# Mutating a minibinder against a PadR family transcriptional regulator

The target was a bacterial PadR family transcriptional regulator.

Target sequence: MRIDLLQGTLDMLILKALTGGPMHGYAVTSWLQRTTDDALQVEEGSLYPALHRMTKRGWVKSDWGVSENNRRARFYTLTAEGRRQLKEESSSWARLTEAVAKVLHSRPATQVA

Starting binder: MTYEEIEKELEEYMSPSDAKKKVQKLKKNVKAALKAGAAKSEEELIDEMGPIAIQKAKGRKEAREKKASQ

Here is the predicted structure of the unmutated complex.
């Protein structure tokens, strides 16, 4: 099953993946896919624009390195500003999802005058 | 790397027809990144994105083979 993500939500999840250390793009998408039991499928057409956007905002930085198959790969690293952004977004998301869950699992009371 | 090299490597993990389709998708993604104002050359984008496409194809083939042997 595939879940469509809002752009800001994808950015937050990529930032979370990078808390584990430097990753190339396949490592990021693989981690997201595994962690969600294949519920998330992030295409390259969404991933790289997000990484570019986050680089311009100073949330991530990148350097060339060598991948596990002995090839040149670009590794993305979370910056201090990126860690701050992740904390803010995670907190807002937790509050939003808790609020939504309360609404969805509640029964509107019948008003008795 | 070149698109020809990437296509040839992809053929280790998929049909030549599918490899060609994957390379066309890669070309579109590289062009989109260039148009979006990425501060990277086309060659750098190919070197970043091409090996990832190959690694993804390899992992998908290995997963299919593992499932088939269970």
């Amino acid at each position: 099953m595939r879940i469509d993500l809002l752009q800001g939500t994808l950015d937050m999840l990529i930032l979370k993946a990078l808390t584990g250390g430097p990753m190339h793009g396949y490592a990021v998408t693989s981690w997201l896919q595994r962690t969600t039991d294949d519920a998330l499928q992030v295409e390259e057409g969404s991933l790289y624009p997000a990484l570019h956007r986050m680089t311009k905002r100073g949330w991530v930085k990148s350097d060339w390195g060598v991948s596990e198959n002995n090839r040149r790969a670009r590794f993305y690293t979370l910056t201090a500003e990126g860690r701050r952004q992740l904390k803010e977004e995670s907190s807002s998301w937790a509050r939003l999802t808790e609020a939504v869950a309360k609404v969805l699992h509640s029964r509107p009371a019948t008003q008795v005058a | 790397m070149t698109y020809e090299e990437i296509e040839k490597e992809l053929e280790e993990y998929m049909s030549p027809s599918d490899a060609k389709k994957k390379v066309q998708k890669l070309k579109k993604n590289v062009k989109a990144a260039l148009k979006a104002g990425a501060a990277k050359s086309e060659e750098e984008l190919i070197d970043e994105m091409g090996p990832i496409a190959i690694q993804k194809a390899k992992g998908r083939k290995e997963a299919r083979e593992k499932k088939a042997s269970q």

All structures and binding changes here were computed, and none was confirmed by measurement.

## Design 1: E48K+K56H

According to the prediction, E48K+K56H made the binder worse at holding the target, so the starting sequence remained the template. In helix 3, binder E48 had formed a salt bridge with target R74, and binder K56 another with target E44. The variant could not be placed reliably. Losing either charge pair could have contributed.

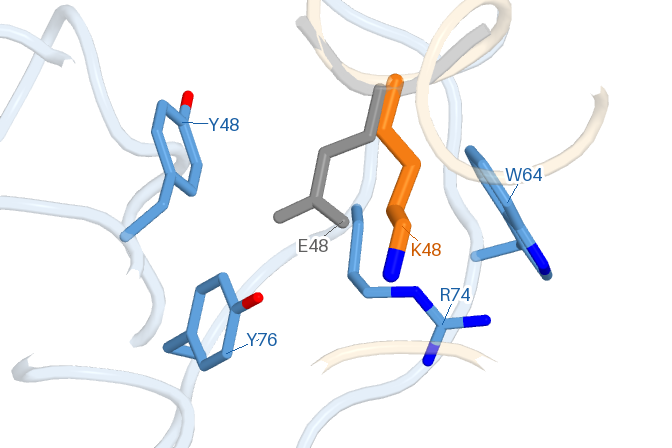
E48K laid onto the template's pose, with the old side chain gray, the new one orange and target Y48, W64, R74 and Y76 blue. Dashes in these pictures mark polar contacts in a single prediction; the description keeps to bonds found in a majority of the models.

## Design 2: M1Q+K56Q

The modelled interface for M1Q+K56Q was far better, and this became the template. At the binder's N-terminus, Q1 hydrogen-bonded to target R71, which methionine had only grazed. Binder Q56 lay against target E43, giving up the lysine's contacts with target Y26 and E44.

The pose also shifted, bringing binder L26 and N29 onto target E44 and binder A33 onto target Y48. This extra contact from helix 2 may explain the gain, but neither mutation can be credited alone.

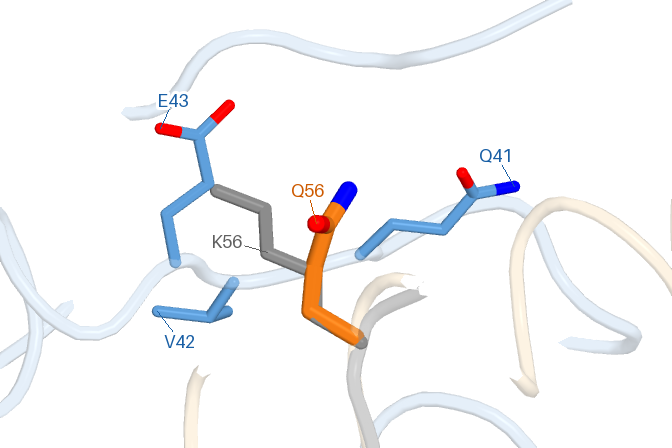
K56Q beside target Q41, V42 and E43, with the old binder laid onto the new pose.

## Design 3: L26E+M49D

Against the template, L26E+M49D lost heavily on predicted affinity. Binder L26 in helix 2 and M49 in helix 3 had both rested against target E44, with M49 also touching target Y48. No dependable pose emerged, plausibly because two new carboxylates would repel that glutamate.

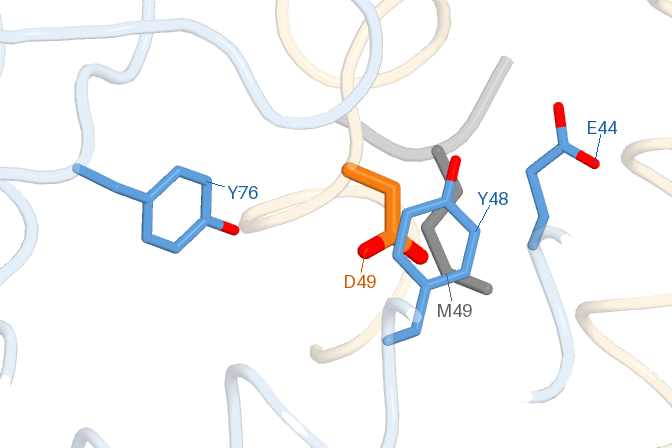
M49D with target E44, Y48 and Y76.

## Design 4: A38G

A38G weakened the computed binding. The alanine, in the binder loop before helix 3, had brushed target Y48 and H52, whereas glycine kept no lasting contact. Helix 3 also lost contacts with target S30, Q33 and E44. A more flexible loop may have positioned that helix less well.

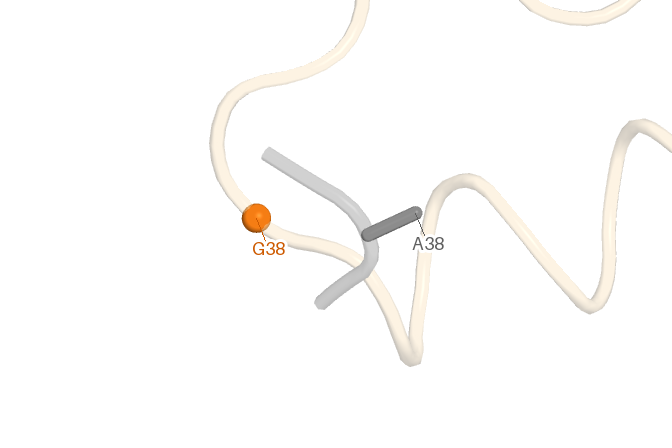
A38G, with the old binder laid onto the new pose and no target residue near enough to draw.

## Design 5: M49R

M49R was predicted to make the binder much worse at holding the target. Methionine had fitted against target E44 and Y48, but the arginine variant had no convincing placement. Although a positive charge might seem to suit the glutamate, this spot probably needed uncharged packing.

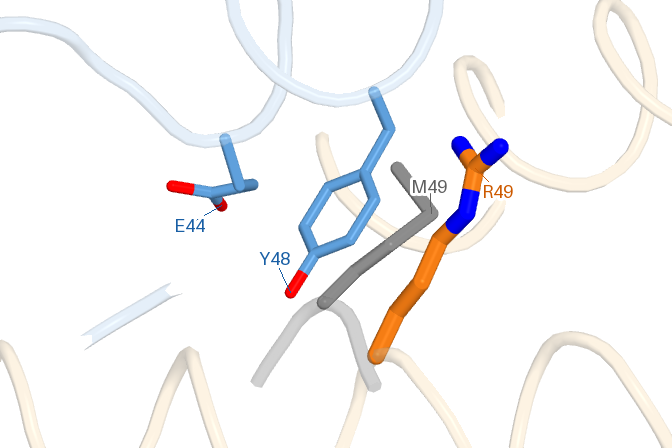
M49R with target E44 and Y48.

## Design 6: A63P

The computed interface for A63P was worse than the template's. Binder A63, late in helix 3, had touched target D38, and proline did not sustain that contact. Binder G59 also lost its backbone hydrogen bond to target Q33, and binder K66 its salt bridge to target D38. Proline lacks a backbone NH and probably distorted this end of the helix.

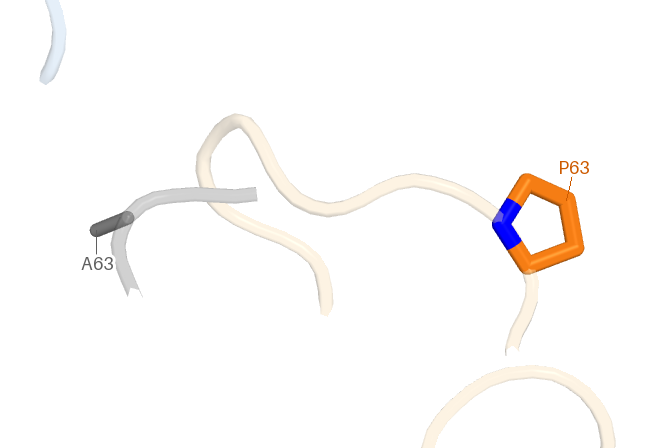
A63P, with the old binder laid onto the new pose and no target residue within drawing range.

## Design 7: E48K

E48K alone lost to the template by a wide margin on predicted affinity. Binder E48 had nestled among target Y48, R74 and Y76, hydrogen-bonding to Y76. The lysine variant gave no reliable pose. Lysine cannot accept a hydrogen bond, and it likely also met repulsion from the arginine.

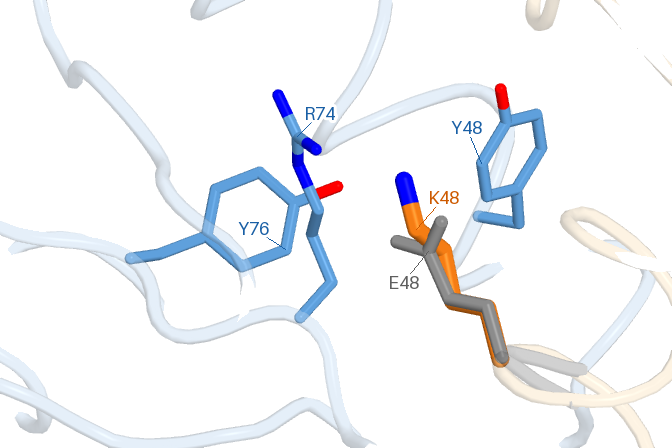
E48K laid onto the template's pose, with target Y48, R74 and Y76.

## Design 8: L26N

L26N greatly weakened the modelled binding. Binder L26 had leaned on target E44, and with asparagine the binding arrangement became uncertain. Since asparagine is neutral, the loss of nonpolar bulk is a plausible cause, one that would also apply to the earlier L26E.

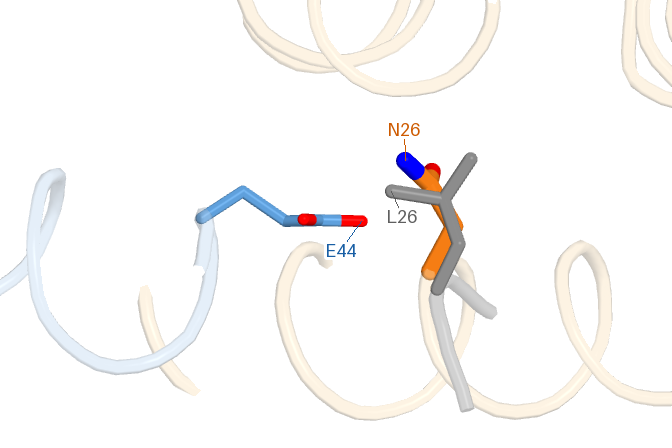
L26N with target E44.

## Design 9: Q1M+G59A

In the prediction, Q1M+G59A left the binder worse at holding the target. Binder M1 still touched target R71 but lacked the glutamine's hydrogen bond, while binder A59 in helix 3 kept the backbone bond to target Q33. Binder Q56 gained a hydrogen bond to the backbone of target V42, and binder Q55 left target S30. The two mutations' effects could not be separated.

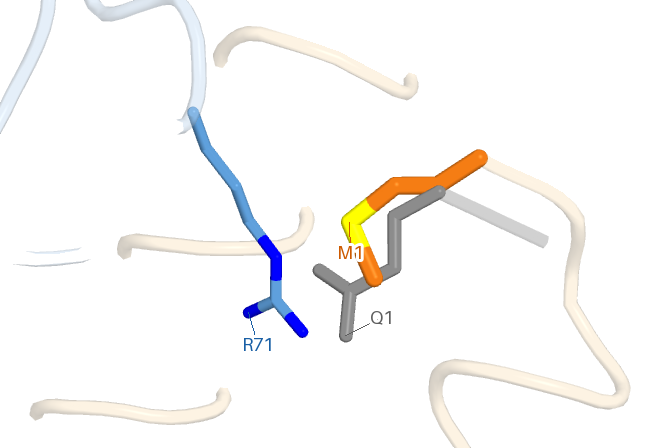
Q1M with target R71.

## Design 10: K40E

The predicted interface for K40E was far worse than the template's. Binder K40, in the loop before helix 3, had sat near the similarly charged target R74, so reversing its charge might have been expected to help. Instead, no trustworthy pose was found. The contacts did not explain this.

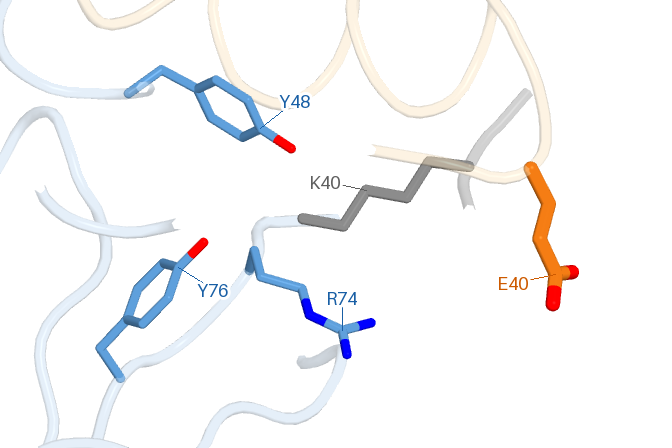
K40E laid onto the template's pose, with target Y48, R74 and Y76.

## Design 11: R60Q

Against the template, R60Q lost badly on computed affinity. Binder R60 in helix 3 had been close to target R2, another positive residue. Glutamine removed that apparent repulsion, yet the complex could no longer be modelled with confidence, for reasons the contacts did not reveal.

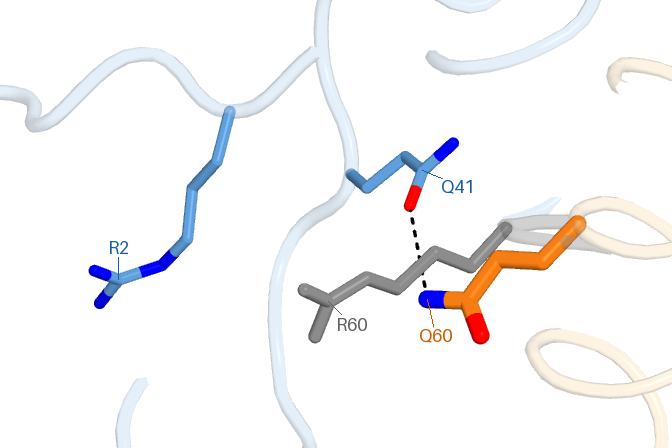
R60Q with target R2 and Q41.

## Design 12: M49K+G59L

M49K+G59L sharply weakened predicted binding. Binder M49 had lain against target E44 and Y48, and the backbone of binder G59 had bonded to target Q33. The variant's placement was unresolved. A charge at position 49 may have been enough, as M49R suggested, though the bulkier leucine could also have interfered.

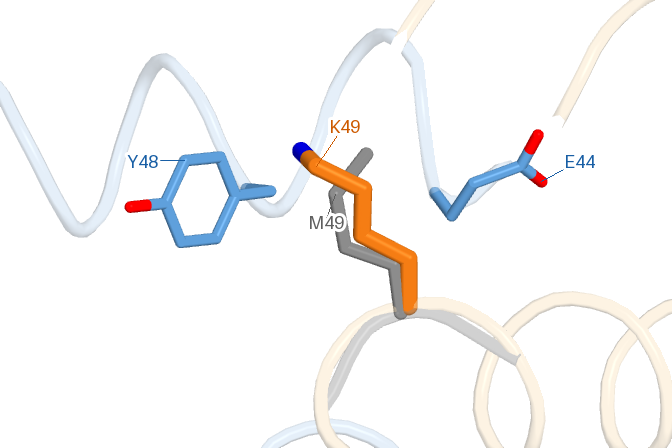
M49K laid onto the template's pose, with target E44 and Y48.

## Design 13: M49V

According to the prediction, M49V made the binder far worse at holding the target. No credible pose remained, even though valine is nonpolar. Being short and branched, it probably could not span target E44 and Y48 as methionine had, so hydrophobicity alone seemed insufficient.

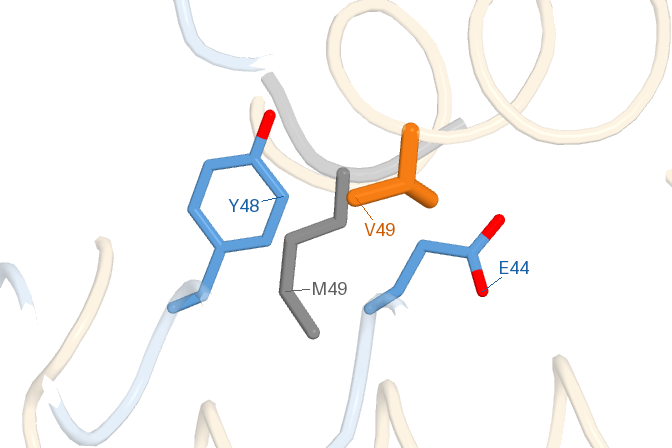
M49V with target E44 and Y48.

## Design 14: R60E

The modelled interface for R60E was much worse than the template's. Glutamate could in principle have paired with target R2, but the binder had no well-defined placement. Together with R60Q, this suggested that the binder's arginine played a role its target contacts did not show.

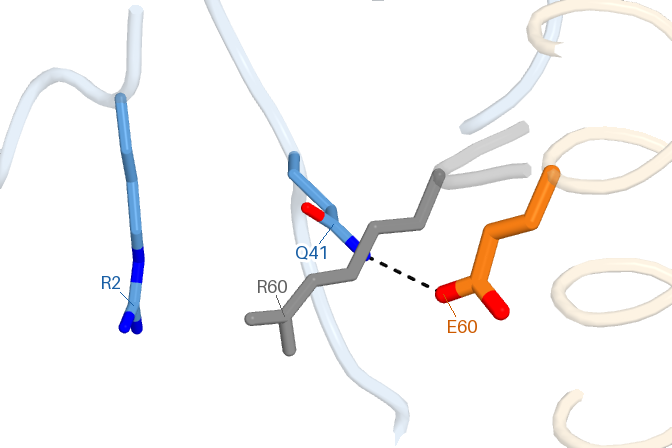
R60E with target R2 and Q41.

## Design 15: A38M

A38M won on predicted affinity and joined M1Q+K56Q in the template. Where alanine had hardly reached the target, binder M38 packed against target Y48, P49 and H52 and made a backbone hydrogen bond with Y48. Binder E48 regained its salt bridge to target R74, and binder Q55 reached target T29. Binder K40 and R60 also no longer sat close to target R74 and R2, respectively.

The longer side chain probably anchored the loop, which would also fit the loss seen with glycine.

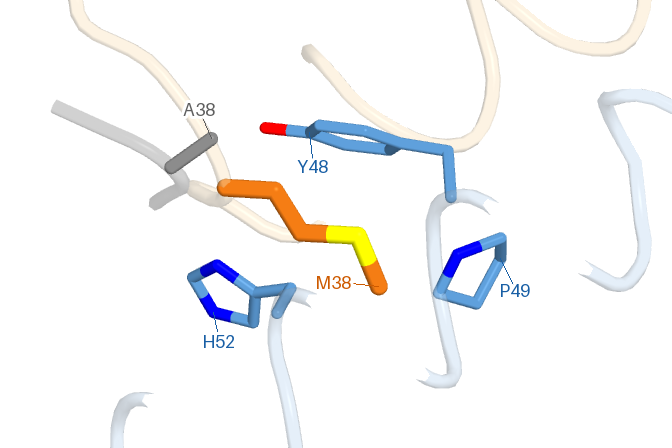
A38M with target Y48, P49 and H52.

## Design 16: K22R

K22R strengthened the computed binding and was carried into the template. In helix 2, binder K22 had only skimmed target E43 and E44, whereas R22 formed a salt bridge with target E44. The charge was unchanged, so arginine's longer reach and broader hydrogen-bonding group likely made the difference.

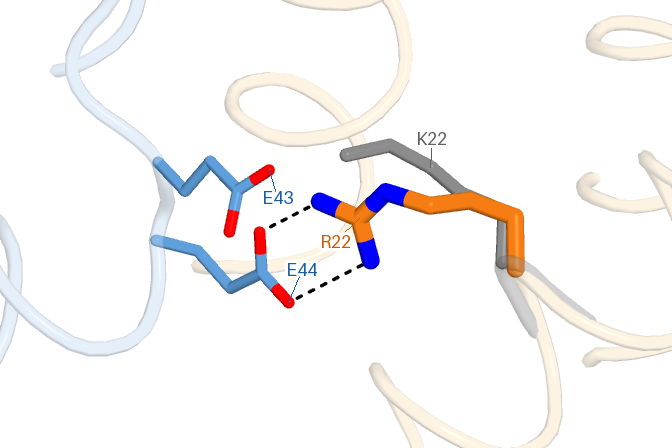
K22R with target E43 and E44.

## Design 17: R22H

R22H was predicted to make the binder worse at holding the target. The salt bridge to target E44 disappeared, and histidine found no stable contact in its place. It is shorter and mostly neutral, which supported the idea that this position needed both reach and positive charge.

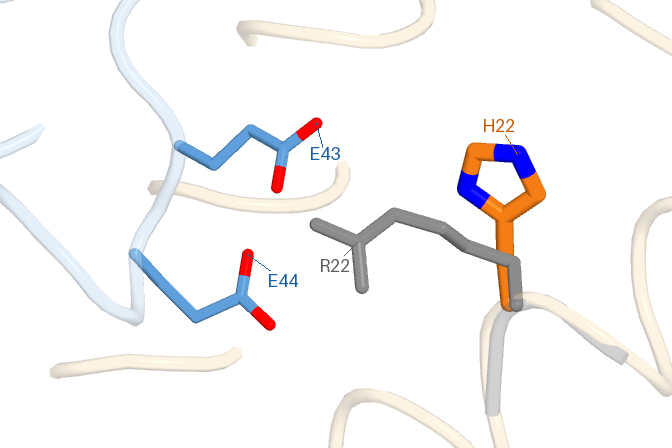
R22H with target E43 and E44.

## Design 18: K25E

The predicted interface for K25E was about equal to that of the template, which stayed unchanged. In helix 2, binder K25's salt bridge to target E43 gave way to two neighbouring negative charges, while binder Q1 picked up contact with target R71. The bridge may have contributed little, as is common for charge pairs exposed to water.

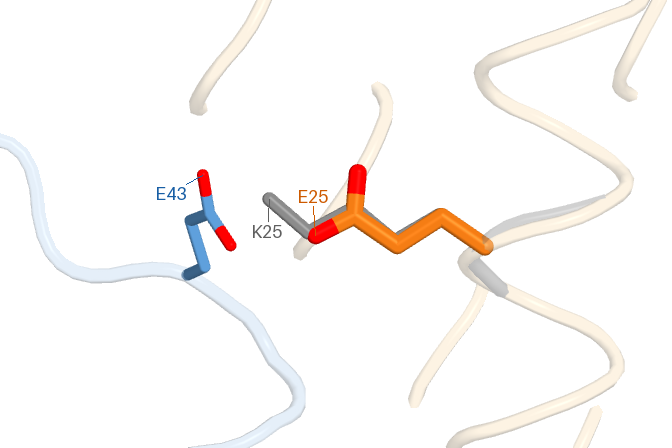
K25E with target E43.

## Design 19: M49T

Against the template, M49T lost on predicted affinity. Binder T49 still touched target E44 and Y48, but the shorter side chain presumably filled the space less well. The loss was milder than with valine, although the template now included A38M+K22R, so the two were not directly comparable.

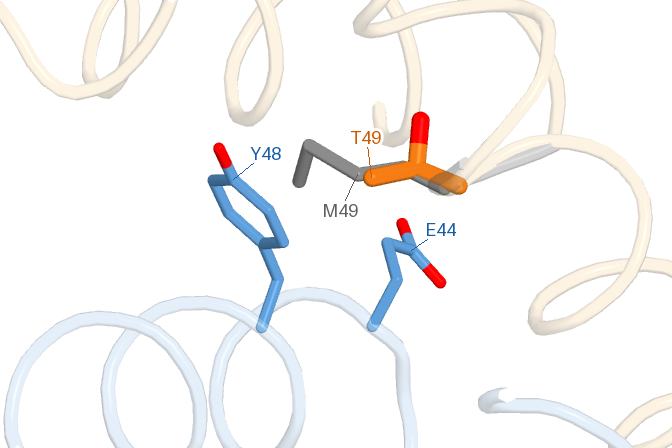
M49T with target E44 and Y48.

## The final design

The best was design 16, carrying M1Q+K22R+A38M+K56Q. It was predicted to bind far better than the starting binder, and its interface was modelled with confidence.

Final sequence: QTYEEIEKELEEYMSPSDAKKRVQKLKKNVKAALKAGMAKSEEELIDEMGPIAIQQAKGRKEAREKKASQ

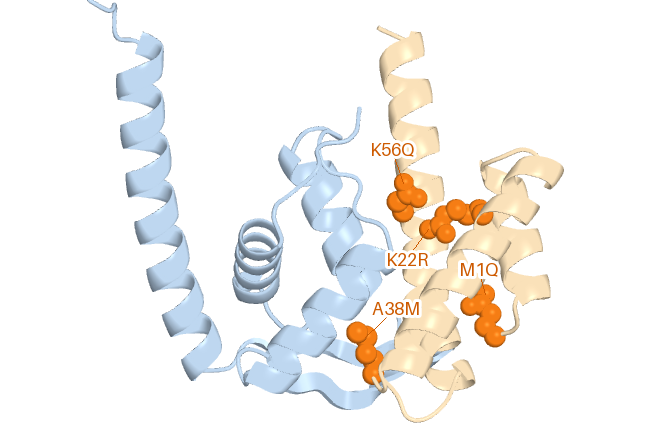
The final complex, with the target pale blue, the binder pale orange and the side chains changed from the start as orange spheres.

## What this target wants from a binder

The predictions favored surrounding target Y48 with long, uncharged side chains, here methionines at binder positions 38 and 49, plus a glutamate at binder position 48 to engage target R74 and Y76. Around target E44, they favored packing from binder L26 and M49 and a salt bridge from binder R22. Glutamines at binder positions 1 and 56 were favored as a pair.

Helix 3 supplied much of the remaining modelled interface, with binder D47 against target W64 and R72, and binder I52 and Q55 against target Y26, although these positions were never varied.

The predictions disfavored charged or short side chains at binder position 49, a polar residue at 26, lysine at 48, glycine at 38, histidine at 22 and proline at 63. Nearby charges alone were a poor guide: binder K25 tolerated reversal despite its salt bridge, while binder K40 and R60 were better kept even when they sat beside target arginines.